Scientist: The target is a DUF1934 family protein from bacteria.
Target sequence: MENNVNIQTKQVVKQHGNKEKFSHSTQGSWQKRNAEFIRYNEQIDEAQVQVTVKIEDSGVKIIRKGDIKMNLHFVEGEDTITLYEITGGRIPLTVRTHSIIQFVTADGGKLKVHYDLIQDEEKMGTYQYEIIYKEIAK
Starting binder sequence: MTKAEKIEQAIRYNTVNFNFYELMYNRIYAFYKENGMEESARILLEGYLARKARFERAIAQLKRELAAQ

The predicted pose of the binder on its target:
């Protein structure tokens, strides 16, 4: 079953000693089966990024395709490895998940993930991702 | 949000992504250099360079748009 939802996202990025915040409001789809899937487009300026959020008992995946290509897997309190493709090989990127907070109601939900990205044992940045989604009454 | 505020947020969004791809490029380039592959690094990292350049161009364009406000 797939429902239309209103989506609000907030992101906090800490890089190079700087903290940046940005938010986005859009519509997307929400599907509940063995796992939850939330799909939406992130369009800020000319950038087009298709986003899939997969929520399951074992963890969360956020998959970005388009002008940004990044697949992240979160397991609370654990490090996971994402293999990022380059010409001629793959580079490991460590996702260190500090916390995952989720609320689900009959008509929507909220997910918040706090994590680091680490490459070659050095931190690239610290991130917070929040999504609030609610069914559109029909 | 005003138009100027939307442009400012777009600048921040593109800057964060530019910084990510620049950092990845520089760190992987250093790895290639340490392993004697420095001359090949540009070709091997072309996808990172392309995305970095895309975000850099977007930042420049958005800054011009903001100045015209």
């Amino acid at each position: 079953m797939e429902n239309n939802v209103n989506i609000q996202t907030k992101q906090v990025v800490k890089q190079h000693g700087n903290k940046e915040k940005f938010s986005h409001s859009t519509q997307g789809s929400w599907q509940k089966r063995n796992a939850e899937f939330i799909r939406y487009n992130e369009q800020i300026d000319e950038a087009q990024v298709q986003v899939t959020v997969k929520i399951e008992d074992s963890g969360v995946k956020i998959i970005r395709k388009g002008d940004i290509k990044m697949n992240l897997h979160f397991v609370e309190g654990e490090d996971t490895i994402t293999l990022y493709e380059i010409t001629g090989g793959r580079i490991p990127l460590t996702v260190r998940t500090h916390s995952i907070i989720q609320f689900v109601t009959a008509d929507g939900g909220k997910l918040k993930v706090h994590y680091d990205l680490i490459q070659d044992e050095e931190k690239m940045g610290t991130y917070q991702y929040e999504i609030i989604y609610k069914e559109i009454a029909k | 949000m005003t138009k100027a505020e939307k442009i400012e947020q777009a600048i921040r969004y593109n800057t964060v992504n530019f910084n990510f791809y620049e950092l990845m490029y520089n760190r992987i380039y250093a790895f290639y250099k340490e392993n004697g592959m420095e001359e090949s690094a540009r070709i091997l990292l072309e996808g990172y360079l392309a995305r970095k350049a895309r975000f850099e161009r977007a930042i420049a364009q958005l800054k011009r748009e903001l100045a015209a406000q």
The structures here are predicted, and every verdict on binding is computed from them; nothing has been measured.

Scientist: First candidate: Arg27Phe, in the binder's helix 1. Arg27 forms a salt bridge with the target's Glu122 and hydrogen-bonds to the backbone of Gln119, Glu122 and Lys123. Good idea or bad idea for binding?

Colleague: Bad idea; predicted binding drops, and the starting design remains the template. The model doesn't place Phe27 reliably, so there are no new contacts to read. The likely reason is that phenylalanine has no charge to offer Glu122.

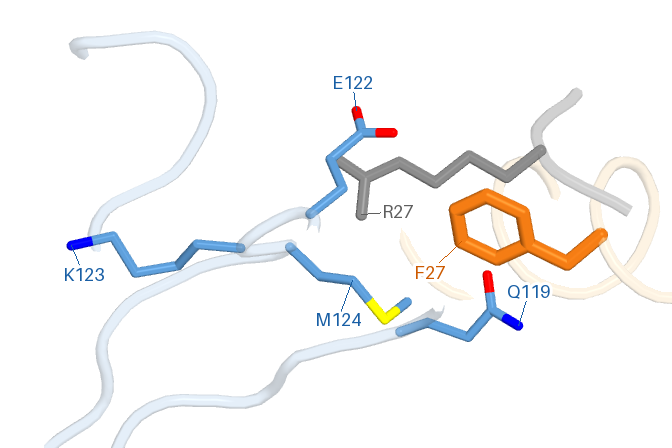
Arg27Phe in close-up, with the old side chain gray, the new one orange and the target's Gln119, Glu122, Lys123 and Met124 blue. Throughout, dashed lines are the polar contacts of just the one model drawn; the text follows the consensus of the predictions, so the two can differ.

Scientist: Next is Ala58Arg, in helix 2. Ala58 only grazes the target's Asp45. Is this something I'd regret ordering, binding-wise?

Colleague: No, it improves predicted binding by a large margin, so Arg58 joins the template. The new side chain forms salt bridges with Asp45 and Glu46. A positive charge beside two acids probably accounts for much of the gain. Nearby, Asn14 of the binder picks up a hydrogen bond to Asp45.

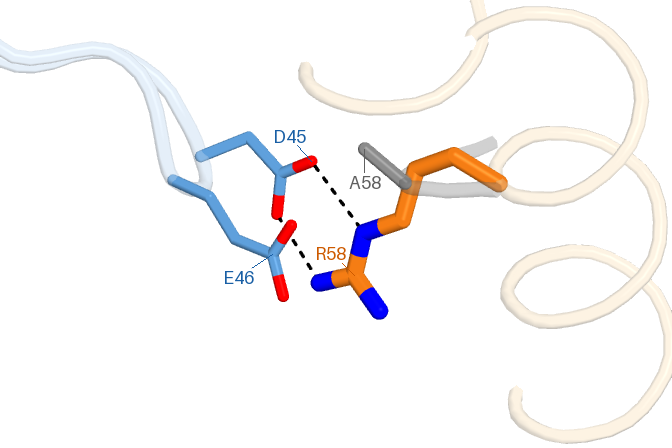
Ala58Arg, shown with the target's Asp45 and Glu46.

Scientist: On that template, Val16Asn in helix 1. Val16 lies against the target's Val13, Glu20 and Phe22, and its backbone hydrogen-bonds to Gln15. Does binding rise?

Colleague: No, it falls, and the predicted loss is large. The template keeps Val16. Asn16 holds on to Phe22 but loses Val13, Glu20 and the link to Gln15. I infer that a polar side chain is a poor replacement for a greasy one next to Val13 and Phe22.

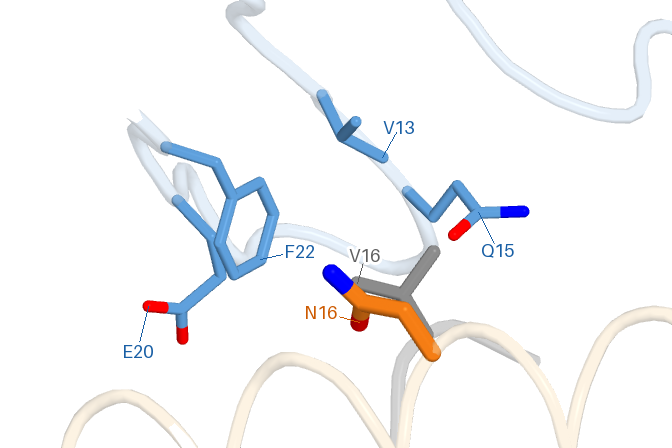
Val16Asn, shown with the target's Val13, Gln15, Glu20 and Phe22.

Scientist: Now a pair, Leu23Glu/Lys63Leu. Leu23, in helix 1, rests on the target's Met124; Lys63, in helix 2, has no lasting contact. Would you call this a gain or a loss for binding?

Colleague: Seemingly a gain: predicted binding is better, and both changes enter the template. Glu23 stays against Met124 and adds a hydrogen bond to the target's His16, which may help. Leu63 still has no lasting contact. The two arrived together, so the credit can't be divided.

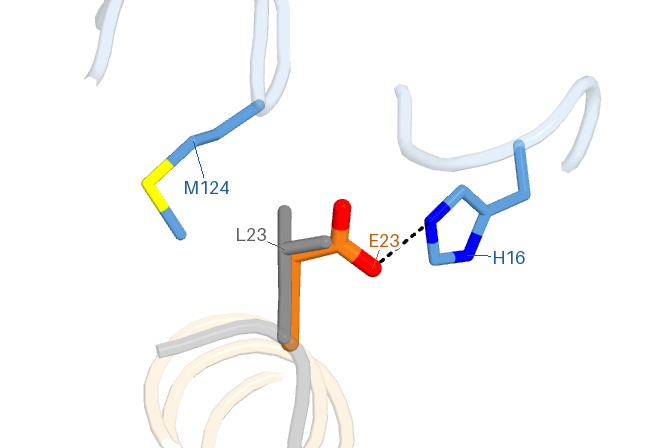
Leu23Glu, shown with the target's His16 and Met124.

Scientist: Another pair in helix 1, Tyr13Phe/Asn14His. Tyr13 packs against the target's Phe22, Ile44 and Ala47, while Asn14 hydrogen-bonds to Asp45. Does this make a weaker binder?

Colleague: Yes, much weaker by prediction, so neither change is kept. Phe13 loses Phe22 but reaches Ile68, and His14 keeps its hydrogen bond to Asp45. Elsewhere, the binder's Gln9 and Arg12 lose hydrogen bonds to the target's backbone. Those contacts don't clearly explain so large a drop, and nothing here separates the two changes.

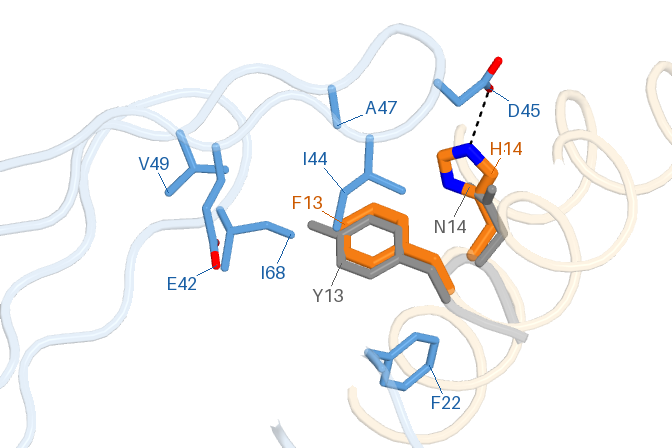
Tyr13Phe/Asn14His, shown with the target's Phe22, Glu42, Ile44, Asp45, Ala47, Val49 and Ile68.

Scientist: What about Ala10Arg/Leu62Tyr? Ala10, in helix 1, sits against the target's Asp45, and Leu62, in helix 2, only brushes it. Good idea or bad idea?

Colleague: Bad idea; predicted binding gets worse, and the template is unchanged. On paper the new contacts look attractive: Arg10 forms a salt bridge with Glu46, and Tyr62 settles on Asp45. But the template's Arg58 already pairs with both acids, so the extra charge may add little. In exchange, Asn19 loses its hydrogen bond to Gln15 and Phe20 loses Leu93.

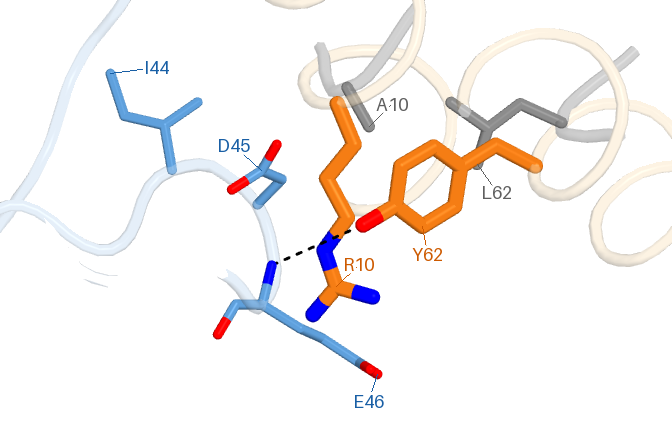
Ala10Arg/Leu62Tyr, shown with the target's Ile44, Asp45 and Glu46.

Scientist: Phe20Tyr, in helix 1. Phe20 packs among the target's Met70, Tyr84, Leu93 and Met124. Would I regret ordering it?

Colleague: Probably; predicted binding gets far worse, and Phe20 stays. The model gives no trustworthy position for Tyr20, so its contacts can't be read. My inference is that the added hydroxyl, a polar group, is unwelcome among mostly nonpolar neighbors.

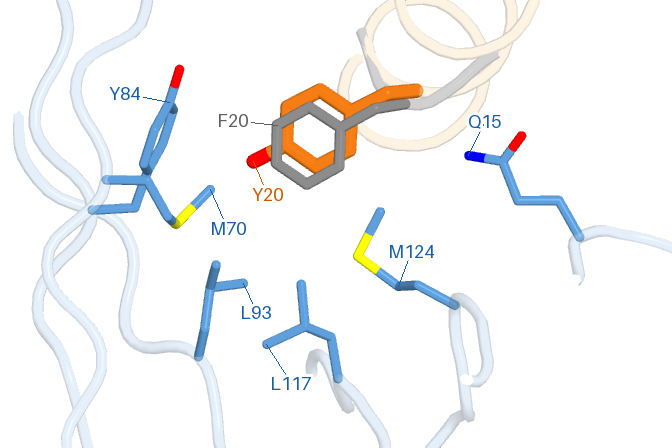
Phe20Tyr, laid onto the earlier design's pose, with the target's Gln15, Met70, Tyr84, Leu93, Leu117 and Met124.

Scientist: Same position, same template, but Phe20Leu. Does binding rise?

Colleague: Yes, it is predicted to rise, and Leu20 enters the template. Leu20 keeps Met70 and Met124 but gives up Tyr84 and Leu93, and the binder shifts in its modelled pose. Val16 and Asn19 gain contacts with Gln15 and His16, while Gln9 and Arg12 lose theirs to the target's backbone. Leucine at least keeps the spot nonpolar, but the contacts don't show why it should beat phenylalanine.

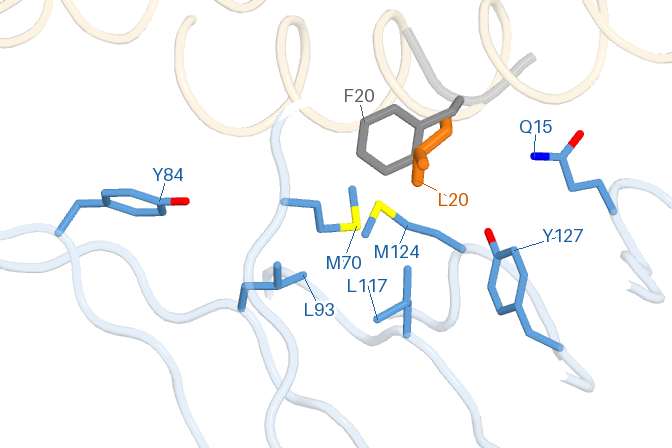
Phe20Leu, shown with the target's Gln15, Met70, Tyr84, Leu93, Leu117, Met124 and Tyr127.

Scientist: In helix 2, Arg51His. Arg51 hydrogen-bonds to the backbone of the target's Gly66 and lies along Asp67 and Lys69. Gain or loss, in your view?

Colleague: Seemingly a loss: predicted binding is worse, so Arg51 stays. His51 hydrogen-bonds to the backbone of Asp67 instead and lets go of Lys69. Farther off, Arg27 loses its salt bridge with Glu122. Histidine is smaller and less dependably charged than arginine, which may make it a weaker partner for Asp67.

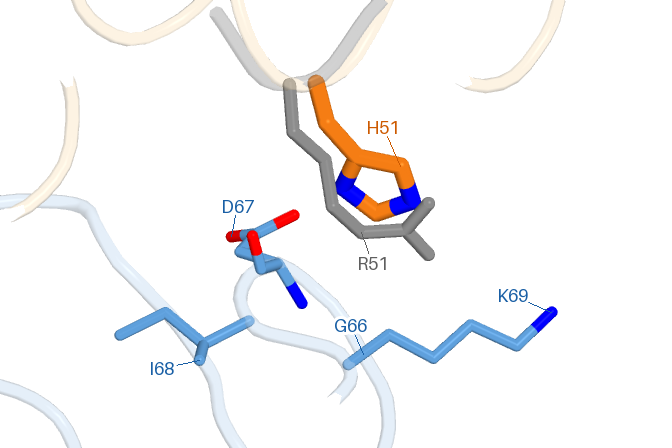
Arg51His, shown with the target's Gly66, Asp67, Ile68 and Lys69.

Scientist: Arg27Leu/Ser40Trp comes next. Arg27 has its salt bridge to the target's Glu122 and packs on Gln119; Ser40, at helix 2, skims Ile86 and Thr87. Does the pair weaken the binder?

Colleague: Yes, it is predicted to be weaker, and the template stands. Leu27 still lies against Gln119 and Glu122 but without the salt bridge, and Trp40 packs on the target's Arg90. The missing charge at 27 is a plausible cause, since Arg27Phe also lost ground, though Trp40 could share the blame.

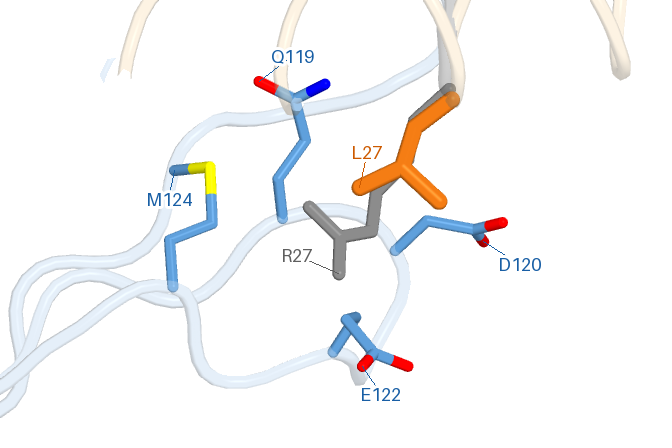
Arg27Leu, shown with the target's Gln119, Asp120, Glu122 and Met124.

Scientist: Arg54Tyr, in helix 2. Arg54 forms a salt bridge with the target's Asp67 and hydrogen-bonds to the backbone of Glu46. Good idea or bad idea?

Colleague: Bad idea; predicted binding drops sharply, and Arg54 stays. Tyr54 makes a hydrogen bond to Glu46 but loses Asp67 altogether. The pose also shifts, and Leu20 comes away from Met70. Losing the positive charge that met Asp67 is the likeliest reason.

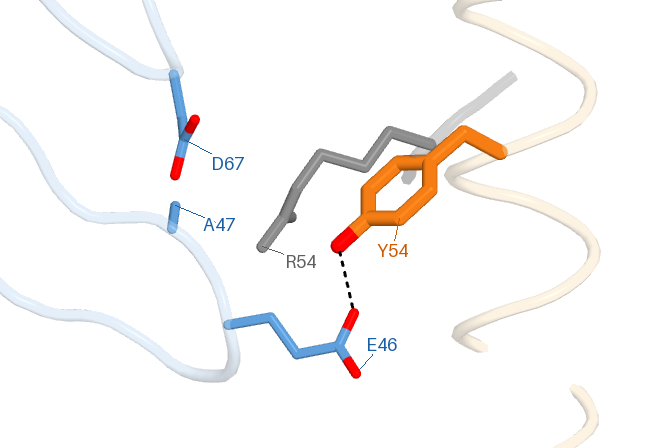
Arg54Tyr, shown with the target's Glu46, Ala47 and Asp67.

Scientist: A small one in helix 1, Asn19Gln. Asn19 hydrogen-bonds to the target's Gln15 and packs on His16. Something to regret?

Colleague: Not really; predicted binding is about the same, so the template keeps Asn19. Gln19 makes the same hydrogen bond and still packs on His16. Both side chains end in the same amide group, which probably explains the tie.

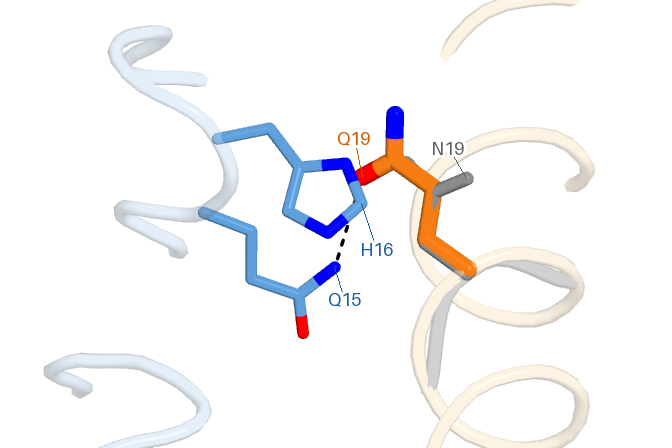
Asn19Gln, shown with the target's Gln15 and His16.

Scientist: Glu23Ala/Ala41Gln. Glu23 hydrogen-bonds to the target's His16 and packs on Met124; Ala41, in helix 2, barely meets Ile86. Does binding rise?

Colleague: No, it stays roughly flat by prediction, and neither change is adopted. Ala23 loses His16 but keeps Met124, and its backbone hydrogen-bonds to Gln119. Gln41 lightly touches Gly88, Gly89 and Arg90. Arg27 trades its salt bridge with Glu122 for one with Asp120, so its charge still finds a partner, which may help hold things level.

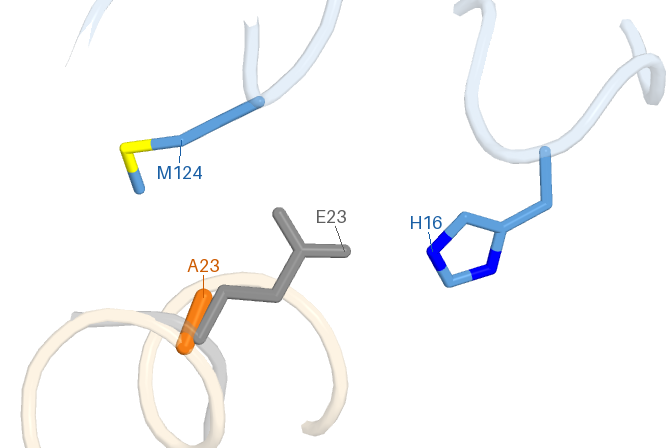
Glu23Ala, shown with the target's His16 and Met124.

Scientist: Ala41Met alone, then, from the same template, where Ala41 barely meets Ile86. Gain or loss?

Colleague: Seemingly a loss, and a large one by prediction; Ala41 stays. Met41 finds no lasting contact, and Tyr32 of the binder lets go of the target's Ile86 and Ile91. Bulk alone is a doubtful explanation, because the similarly long Gln41 was tolerated alongside Ala23. The contacts leave this one unexplained.

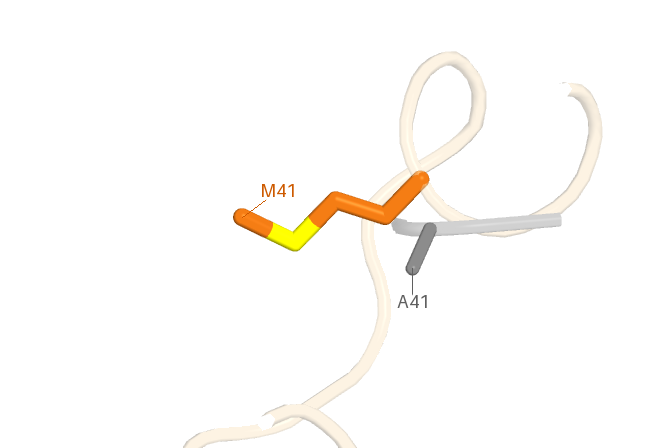
Ala41Met, with the old binder laid onto the new pose; no target residue is close enough to be drawn.

Scientist: Asn14Leu/Leu20Phe, both in helix 1. Asn14 hydrogen-bonds to the target's Asp45, and Leu20 packs on Met70 and Met124. Is the result a weaker binder?

Colleague: No, a stronger one by prediction, and both changes enter the template. Phe20 now reaches Met70, Tyr84, Leu93, Leu117 and Met124, while Leu14 only grazes Asp45. The pose shifts, and Gln9 and Arg12 regain their hydrogen bonds to the target's backbone. The wider nonpolar contact of Phe20 is a reasonable explanation, but Leu14 came with it and may contribute.

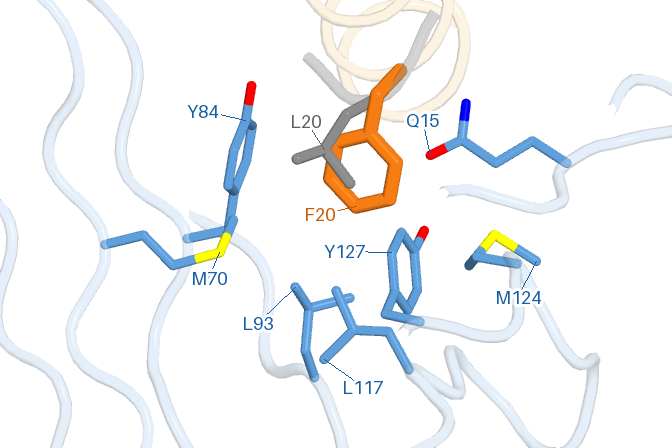
Leu20Phe, shown with the target's Gln15, Met70, Tyr84, Leu93, Leu117, Met124 and Tyr127.

Scientist: And Tyr13Leu, on that template? Tyr13 packs on the target's Phe22, Ile44 and Ile68. Good idea or bad idea?

Colleague: Neither, really. Predicted binding holds about steady, and the template keeps Tyr13. Leu13 stays on Phe22 and Ile44 but loses Ile68. Keeping most of the nonpolar contact may be enough here.

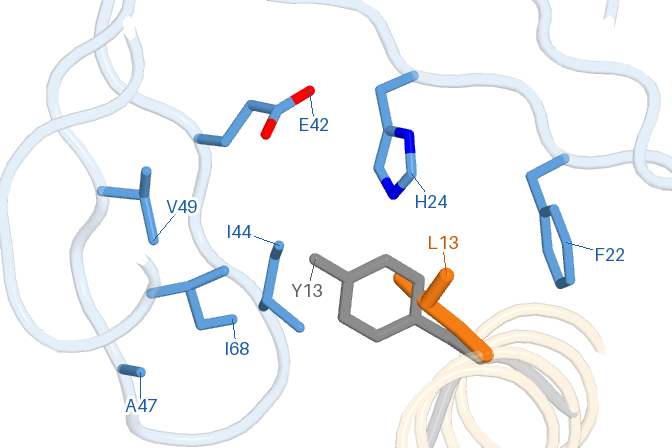
Tyr13Leu, shown with the target's Phe22, His24, Glu42, Ile44, Ala47, Val49 and Ile68.

Scientist: Which design ends up best overall?

Colleague: The one carrying Asn14Leu, Leu23Glu, Ala58Arg and Lys63Leu relative to the start, with Phe20 restored. It is predicted to bind far better than the starting design.
Final binder sequence: MTKAEKIEQAIRYLTVNFNFYEEMYNRIYAFYKENGMEESARILLEGYLARKARFERRIAQLLRELAAQ

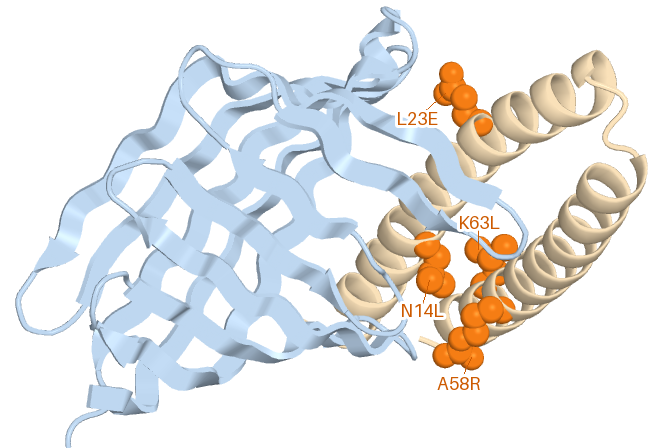
The whole final complex, with the target pale blue, the binder pale orange and the side chains that differ from the start as orange spheres.

Scientist: So what does this target want from a binder?

Colleague: The predictions favor two things: nonpolar side chains along the middle of helix 1, and positive charges placed opposite the target's acids.

For the nonpolar part, position 20 faces Met70, Leu93 and Met124. Phenylalanine and leucine both do well there, while tyrosine is heavily penalized. Position 16 wants valine rather than asparagine against Val13 and Phe22. Position 13 accepts tyrosine or leucine; phenylalanine was tried only alongside His14, so that failure can't be pinned on it.

For the charges, arginine is favored at 58 for Asp45 and Glu46, at 54 for Asp67, and at 27 for Glu122. Arginine also beats histidine at 51, near Asp67. More charge isn't automatically better, though: Arg10, tried with Tyr62, did not help.

Some positions are forgiving. Position 19 takes asparagine or glutamine, and Glu23 seems replaceable by alanine, though that was tested only together with Gln41. Avoid methionine at 41, even though the reason is unclear. And treat Leu14 and Leu63 as passengers of uncertain value, since neither was tested alone.